Client: What surface does the binder cover on this target, a multi-ubiquitin domain-containing protein from Actinomycetes?

Target: MSNTISADQADSRAASAGKPQRSYEIAVNGELSEVQNERMTFDQVVAIAYPVPPGPDTVYTVTFRGAKGRHHEGELAAGESVIVKKKGTAFDVTPTGKS

Starting nanobody: QVQLQESGGGLVQAGGSLRLSCAASERTSSLFAMGWFRQGPGKEREFAAAIDLDIGVTYYADSVKGRFTISRDNDKNTVYLQMNSLKPDDTAVYYCAAARDLSGLGLGSADGYDYWGQGTQVTVSS

Here is the predicted structure of the unmutated complex.
């Protein structure tokens, strides 16, 4: 169990900032993670999958399914983001593109 | 300039626990990530734990998974490292680090962090 799934951030006070905590359950390469913002960027998804890059100049392909909005599935390109559901959004991250 | 101040280090027997704190001089909302690195005697500095402050995801080195927990206190600009089941091999200077932007370097890479604390010594005796 590399990362414990939590419904709420246990370290945060419920009254902080005056708003309820948001929690979204996503999968990255088949492992569940809990995130506190529905907007997930390319770099954030890659960091979950590969916190330390396998090598310099690694290029990644990121695909998603079960996202919110008009594009429920597809490829997430560098500099882009997707909006995730409370549950069921999944990402696949594959290192590619070294010659 | 972000200034980071660690506290909570000390001497503890093997199997014991310590909680490190790192107070940041700026609100954590201006930071992308905070983390803990450690350097043992004769070793290179290595990643221990980090948290993405935007999405709340936590990251751990394999050597500390299940024993260490990183957390944050939104009201006090403070990040904590709860260290349980401590072993002599956990003896190190523990450094808090912070970044505004990791530029694709990942939260487990020291090169991605712009701000560093002075370090706090943790010594685990048998």
């Amino acid at each position: 169990m590399s990362n414990t799934i939590s419904a709420d951030q246990a370290d945060s006070r419920a009254a902080s900032a005056g708003k309820p905590q948001r929690s979204y359950e996503i999968a990255v390469n088949g492992e569940l993670s809990e995130v506190q913002n529905e907007r997930m960027t390319f770099d954030q998804v890659v960091a979950i999958a590969y916190p330390v890059p396998p090598g310099p100049d690694t290029v990644y392909t990121v695909t998603f399914r079960g996202a919110k909005g008009r594009h429920h599935e597809g490829e997430l390109a560098a500099g882009e983001s997707v909006i995730v559901k409370k549950k069921g959004t999944a990402f696949d991250v594959t290192p590619t593109g070294k010659s | 300039q972000v200034q980071l101040q660690e506290s909570g280090g000390g001497l503890v027997q093997a199997g014991g626990s310590l909680r490190l704190s790192c107070a940041a001089s700026e609100r954590t909302s201006s930071l992308f990530a905070m983390g803990w690195f450690r350097q043992g005697p004769g070793k290179e500095r290595e990643f221990a734990a980090a948290i993405d402050l935007d999405i709340g995801v936590t990251y751990y080195a394999d050597s500390v998974k299940g024993r260490f927990t990183i957390s944050r206190d939104n009201d006090k600009n403070t990040v904590y490292l709860q260290m349980n089941s401590l072993k002599p091999d956990d003896t190190a200077v523990y450094y808090c680090a912070a970044a505004r932007d990791l530029s694709g370097l990942g939260l487990g890479s020291a090169d991605g962090y712009d701000y560093w604390g002075q370090g706090t010594q943790v010594t685990v005796s048998s």

Consultant: It covers a helical patch around the target's Gln44, Ala47 and Ile48, the strand at Val35, and neighboring loops, initially mostly with CDR2. Numbering is sequential along each chain, not by an antibody scheme. All structures and outcomes here are a model's predictions, plausible but untested.

Client: The first trial is T58N, in CDR2. What happens?

Consultant: Thr58 has no stable contact with the target. The change is predicted to be neutral and is not kept. The binder shifts, but asparagine finds no lasting partner either.

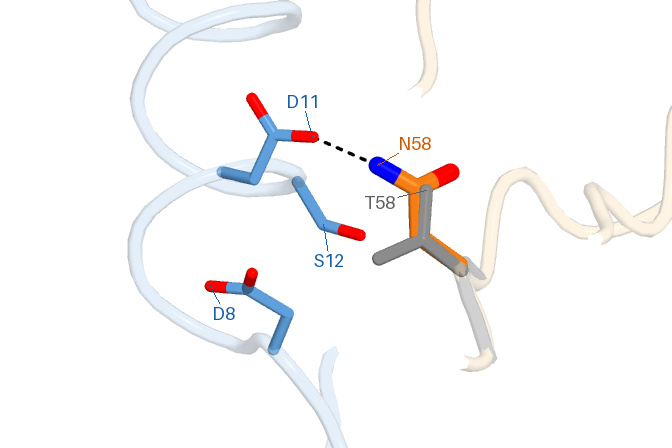
T58N near the target's Asp8 and Asp11, with the old side chain gray, the new orange and target residues blue. The close-ups each come from a single predicted structure, whose polar contacts are dashed; the text follows the consensus of the predictions, so the two can differ.

Client: And V57N next door?

Consultant: Val57 rests against the target's Ile48. The calculation strongly disfavors the change, so valine stays. No reliable pose emerges, probably because a polar amide suits that hydrophobic spot poorly.

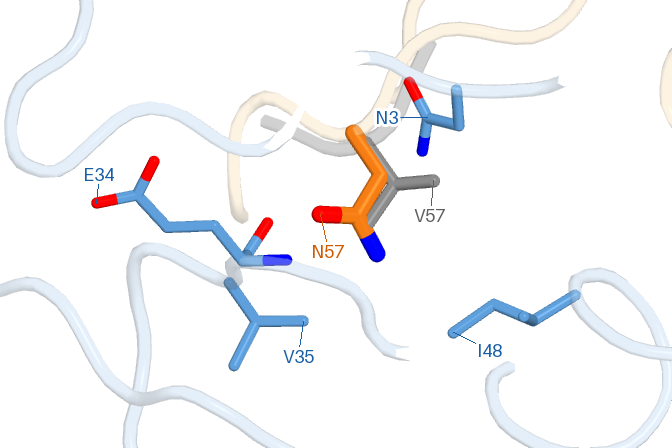
V57N, overlaid on the earlier pose, near the target's Val35 and Ile48.

Client: What about D101R, in CDR3?

Consultant: Asp101 has no consistent target contact. Arginine is predicted to strengthen binding greatly and enters the working design. It makes no steady contact either, but the binder repositions: its Asp52 hydrogen-bonds to the target's Gln44, and its Leu102 meets Asp43. The benefit seems indirect, perhaps from charge reversal near an acidic surface.

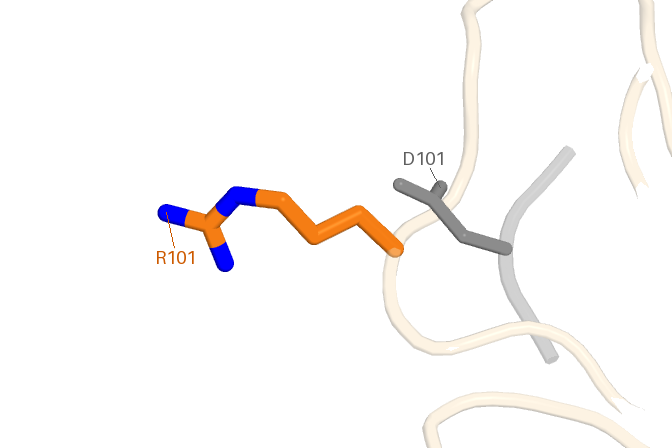
D101R, with no target residue close enough to draw.

Client: What does D54E do?

Consultant: In CDR2, Asp54 hydrogen-bonds to the target's Asn37 and Gln44, and lies against Asn37. The change is computed to be unfavorable and is dropped. Glutamate keeps only the Gln44 bond, suggesting it is too long to bridge both.

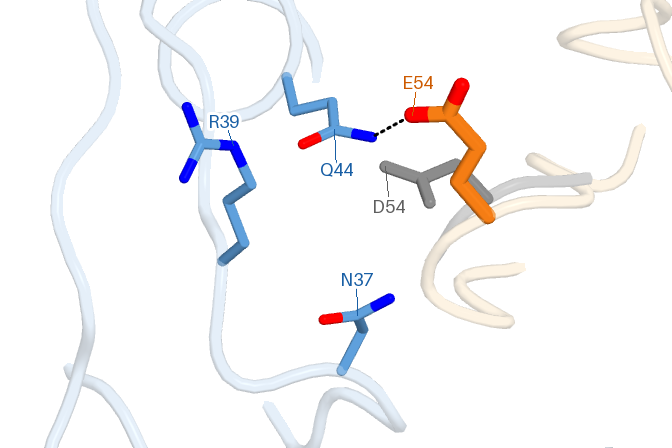
D54E with the target's Asn37, Arg39 and Gln44.

Client: And T58S?

Consultant: Thr58 now grazes the target's Ser6, Ala7 and Asp8. Serine is predicted to be neutral, so threonine remains. A backbone hydrogen bond to the target's Asp8 appears, without evident benefit.

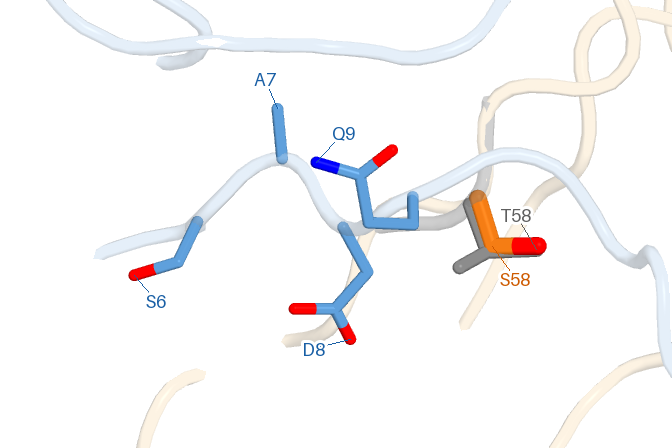
T58S beside the target's Ser6, Ala7 and Asp8.

Client: How does D54N fare?

Consultant: It replaces the aspartate bridging the target's Asn37 and Gln44. Binding is predicted to weaken sharply, and Asp54 stays. Asparagine only brushes those residues, and the binder's Asp52 loses its Gln44 bond. With size nearly unchanged, the carboxylate's charge or second accepting oxygen probably matters.

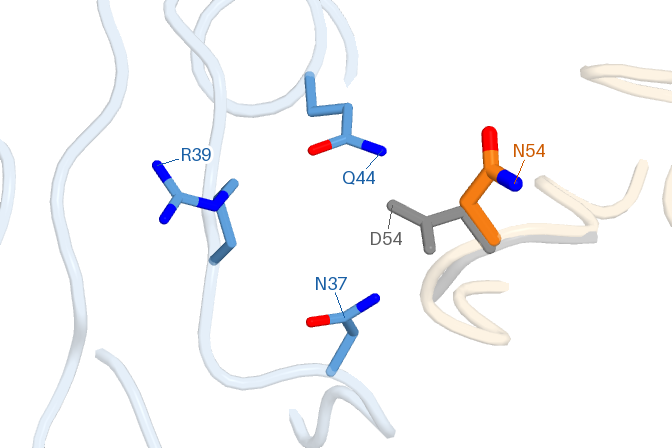
D54N with the target's Asn37, Arg39 and Gln44.

Client: What about G108P, in CDR3?

Consultant: Gly108 has lost its initial backbone bond to the target's Pro51 and has no steady contact. Proline is strongly favored by the calculation and is carried forward. It nestles against the target's Ile5 and Val52. The binder's Phe32 gains contact with Asp43, and its Leu102 with Ala47, though its Asp52 loses the Gln44 bond. The ring plausibly adds nonpolar surface while stiffening the loop.

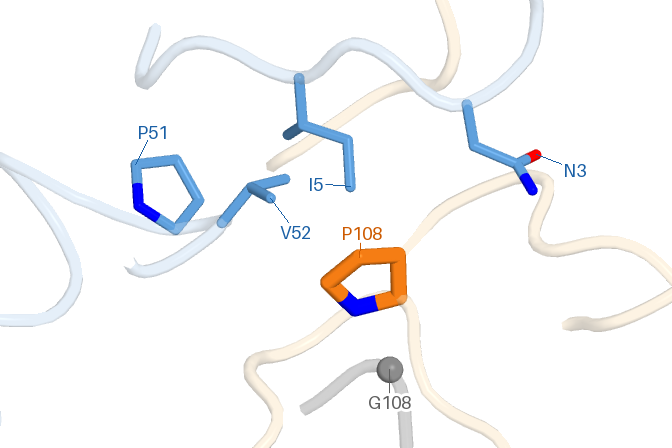
G108P among the target's Ile5, Pro51 and Val52.

Client: And D54L/I55L together?

Consultant: Asp54 makes its two hydrogen bonds, while Ile55 sits against the target's Val35, Met40 and Gln44 and bonds backbone to backbone with Gln36. The pair is predicted to be highly deleterious and is discarded. There is no trustworthy pose. Losing the carboxylate could suffice, so the effect of I55L is unknown.

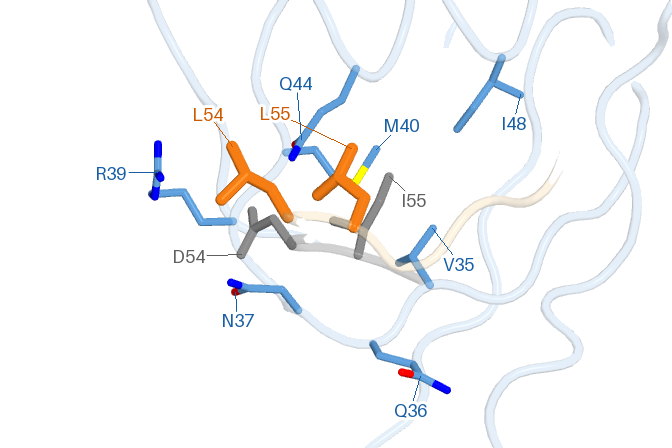
D54L/I55L, overlaid on the earlier pose, near the target's Val35, Asn37, Met40 and Gln44.

Client: What comes of D52E/L107F?

Consultant: Asp52 skims the target's Gln44, and Leu107 has a backbone bond to its Pro51. This is computed to be very unfavorable, and neither is kept. Glu52 bonds to Gln44, and Phe107 adds packing against Ala47 and Pro51. But the binder moves: its Tyr59 loses Ala47, and its Leu102 loses Asp43 and Ala47. The larger side chains may displace more useful contacts.

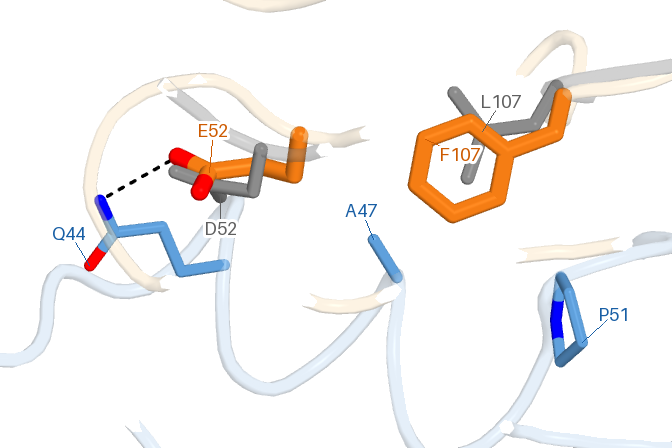
D52E/L107F with the target's Gln44, Ala47 and Pro51.

Client: And D52P/G56S, both in CDR2?

Consultant: Asp52 lightly touches the target's Gln44, as Gly56 does its Ala10, Asp11 and Gln36. The calculation heavily disfavors the pair, leaving the working design unchanged. Pro52 has no steady partner, while Ser56 bonds to the target's Gln36 and Glu34 backbone. In the shifted pose, the binder's Ile55 and Tyr59 gain packing, but Asp54 loses its Gln44 bond and Ile55 its Gln36 bond. Either change could distort the loop.

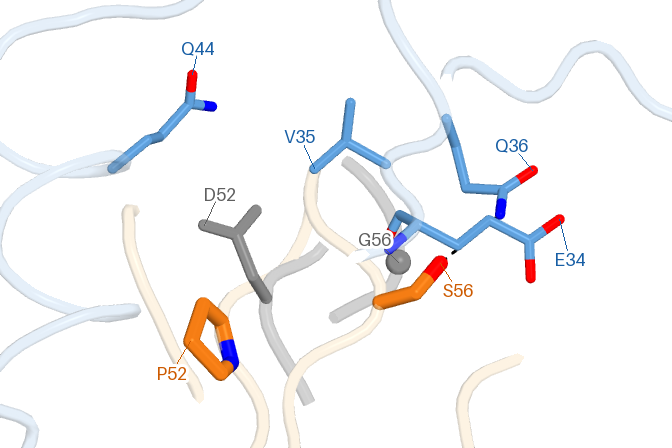
D52P/G56S with the target's Glu34, Gln36 and Gln44.

Client: What about A99M/L102Y, in CDR3?

Consultant: Ala99 has no regular target contact, and Leu102 leans on the target's Asp43 and Ala47. The pair is predicted to be beneficial and joins the working design. Met99 makes no steady contact and Tyr102 keeps the same partners, while the binder's Leu107 loses its Pro51 bond and Pro108 loses Val52. Tyrosine may cover the helix better, but the contacts neither explain the gain nor separate the two changes.

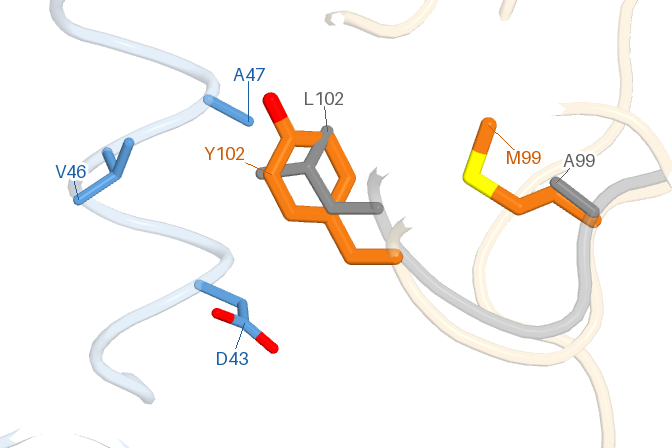
A99M/L102Y near the target's Asp43, Val46 and Ala47.

Client: How about D54Y/Y59D?

Consultant: Asp54 links the target's Asn37 and Gln44, and Tyr59, also in CDR2, covers its Ala47 and Pro51. Predicted binding weakens greatly, so both originals stay. No dependable pose results. Bulk at a polar site and charge at a nonpolar one could each be responsible.

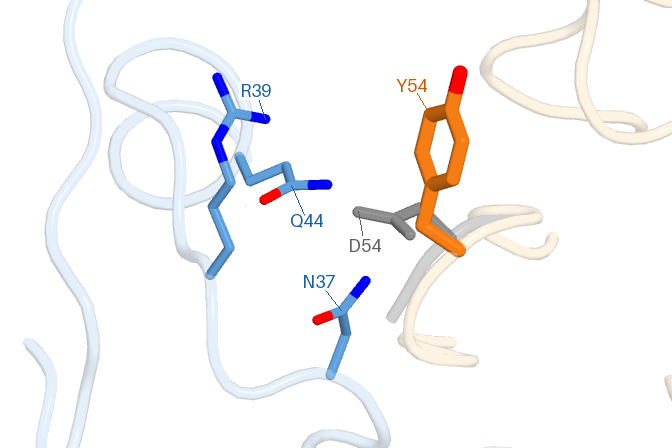
D54Y, overlaid on the earlier pose, near the target's Asn37, Arg39 and Gln44.

Client: And T58S on the current working design?

Consultant: Here Thr58 has no persistent target contact. The calculation is indifferent, and the change is left out. Ser58 has none either, although the binder shifts and its Leu105 reaches the target's Pro56. This side chain seems to contribute little.

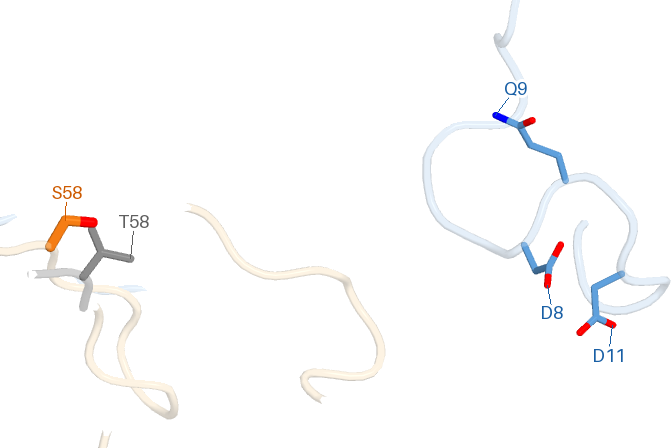
T58S near the target's Asp8, Gln9 and Asp11.

Client: What does F32Y/D54S do?

Consultant: Phe32, in CDR1, presses against the target's Asp43 and Gln44, and Asp54 bonds to Asn37 and Gln44. The pair is disfavored by the calculation and set aside. The pose moves, Tyr32 scarcely reaches its partners, and Ser54 holds only Gln44. The binder's Asp52 regains its Gln44 bond, apparently too little to offset those losses.

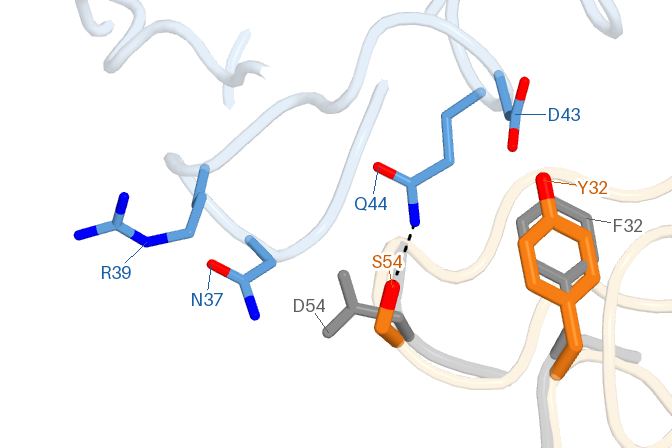
F32Y/D54S with the target's Asn37, Asp43 and Gln44.

Client: And G106Y, in CDR3?

Consultant: Gly106 just brushes the target's Pro51 and Pro53. Tyrosine is predicted to be strongly deleterious, so glycine remains. The ring contacts both prolines and Val52, but the binder shifts, its Phe32 losing Asp43 and its Tyr102 losing Ala47. The bulk probably loosens its seat on the helix.

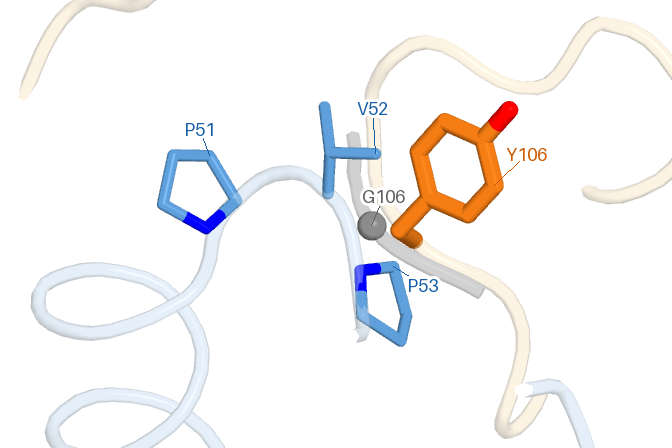
G106Y against the target's Pro51, Val52 and Pro53.

Client: What about I51S/D54E?

Consultant: The binder's Ile51 has no stable target contact, while Asp54 spans the target's Asn37 and Gln44. The combination is computed to be unfavorable and is not adopted. Ser51 finds no partner, and Glu54 again holds only Gln44. The binder's Tyr59 trades packing for a bond to Ala47's backbone, its Leu105 meets Pro56, and its framework Arg72 loses a bond to Gln36. D54E alone was disfavored, so it may account for this.

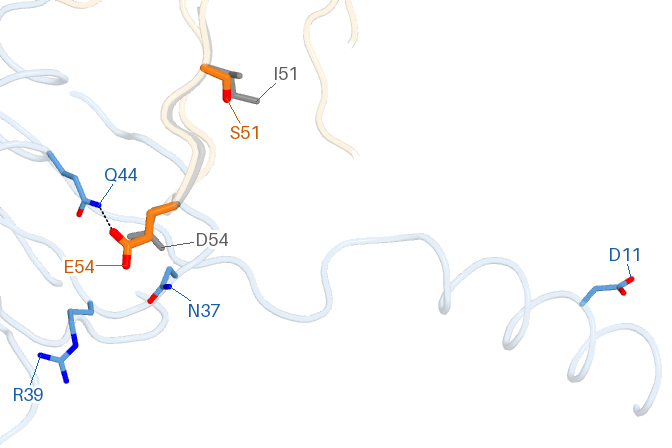
I51S/D54E near the target's Asn37, Arg39 and Gln44.

Client: And Y59G?

Consultant: Tyr59 lies over the target's Ala47 and Pro51. Removing its side chain is predicted to weaken binding severely, so tyrosine stays. No convincing pose remains, suggesting the ring helps anchor the binder.

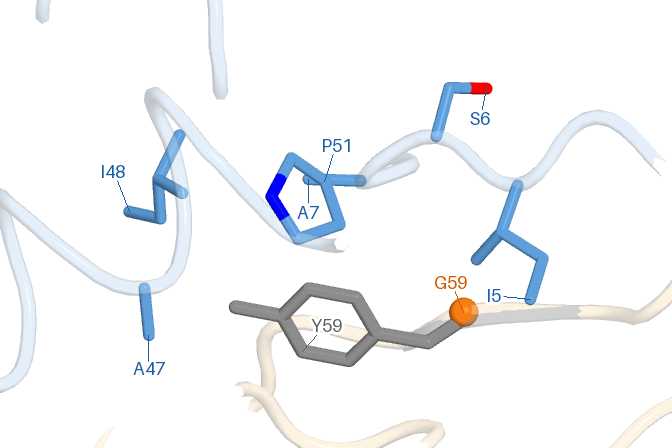
Y59G, overlaid on the earlier pose, near the target's Ala47, Ile48 and Pro51.

Client: Which design comes out best?

Consultant: The one carrying A99M/D101R/L102Y/G108P. The calculation strongly favors it over the start and models its interface with confidence.

Final sequence: QVQLQESGGGLVQAGGSLRLSCAASERTSSLFAMGWFRQGPGKEREFAAAIDLDIGVTYYADSVKGRFTISRDNDKNTVYLQMNSLKPDDTAVYYCAAMRRYSGLGLPSADGYDYWGQGTQVTVSS

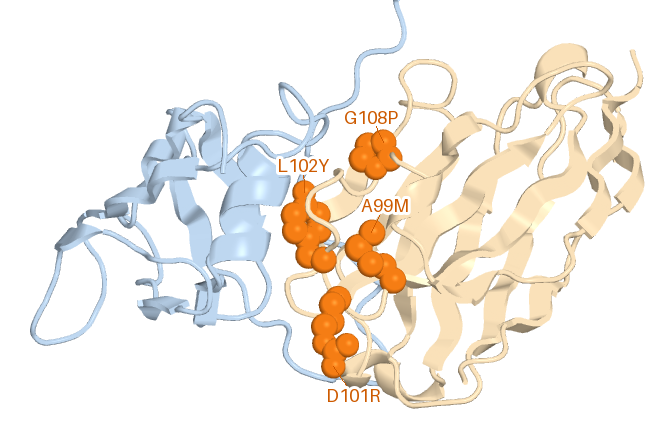
The final complex, target pale blue and binder pale orange, with changed side chains as orange spheres.

Client: So what does this target want from a binder?

Consultant: The predictions favor aspartate at binder position 54, bridging the target's Asn37 and Gln44. They also favor nonpolar cover nearby: the binder's Val57 on Ile48 and its Tyr59 on Ala47 and Pro51. The binder's Ile55 fits against Val35 and Met40, its Arg72 bonds to Gln36, and its Phe32 and Tyr102 rest on the helix, though none of these four is tested alone. In CDR3, the predictions favor proline at 108, finally against the target's Pro51, and arginine at 101, apparently acting indirectly.

They disfavor every tested replacement for the binder's Asp54, asparagine at 57, loss of the ring at 59, and tyrosine at 106, while 58 tolerates small polar substitutes. Above all, they argue against adding contacts at the expense of the hold on the target's helix.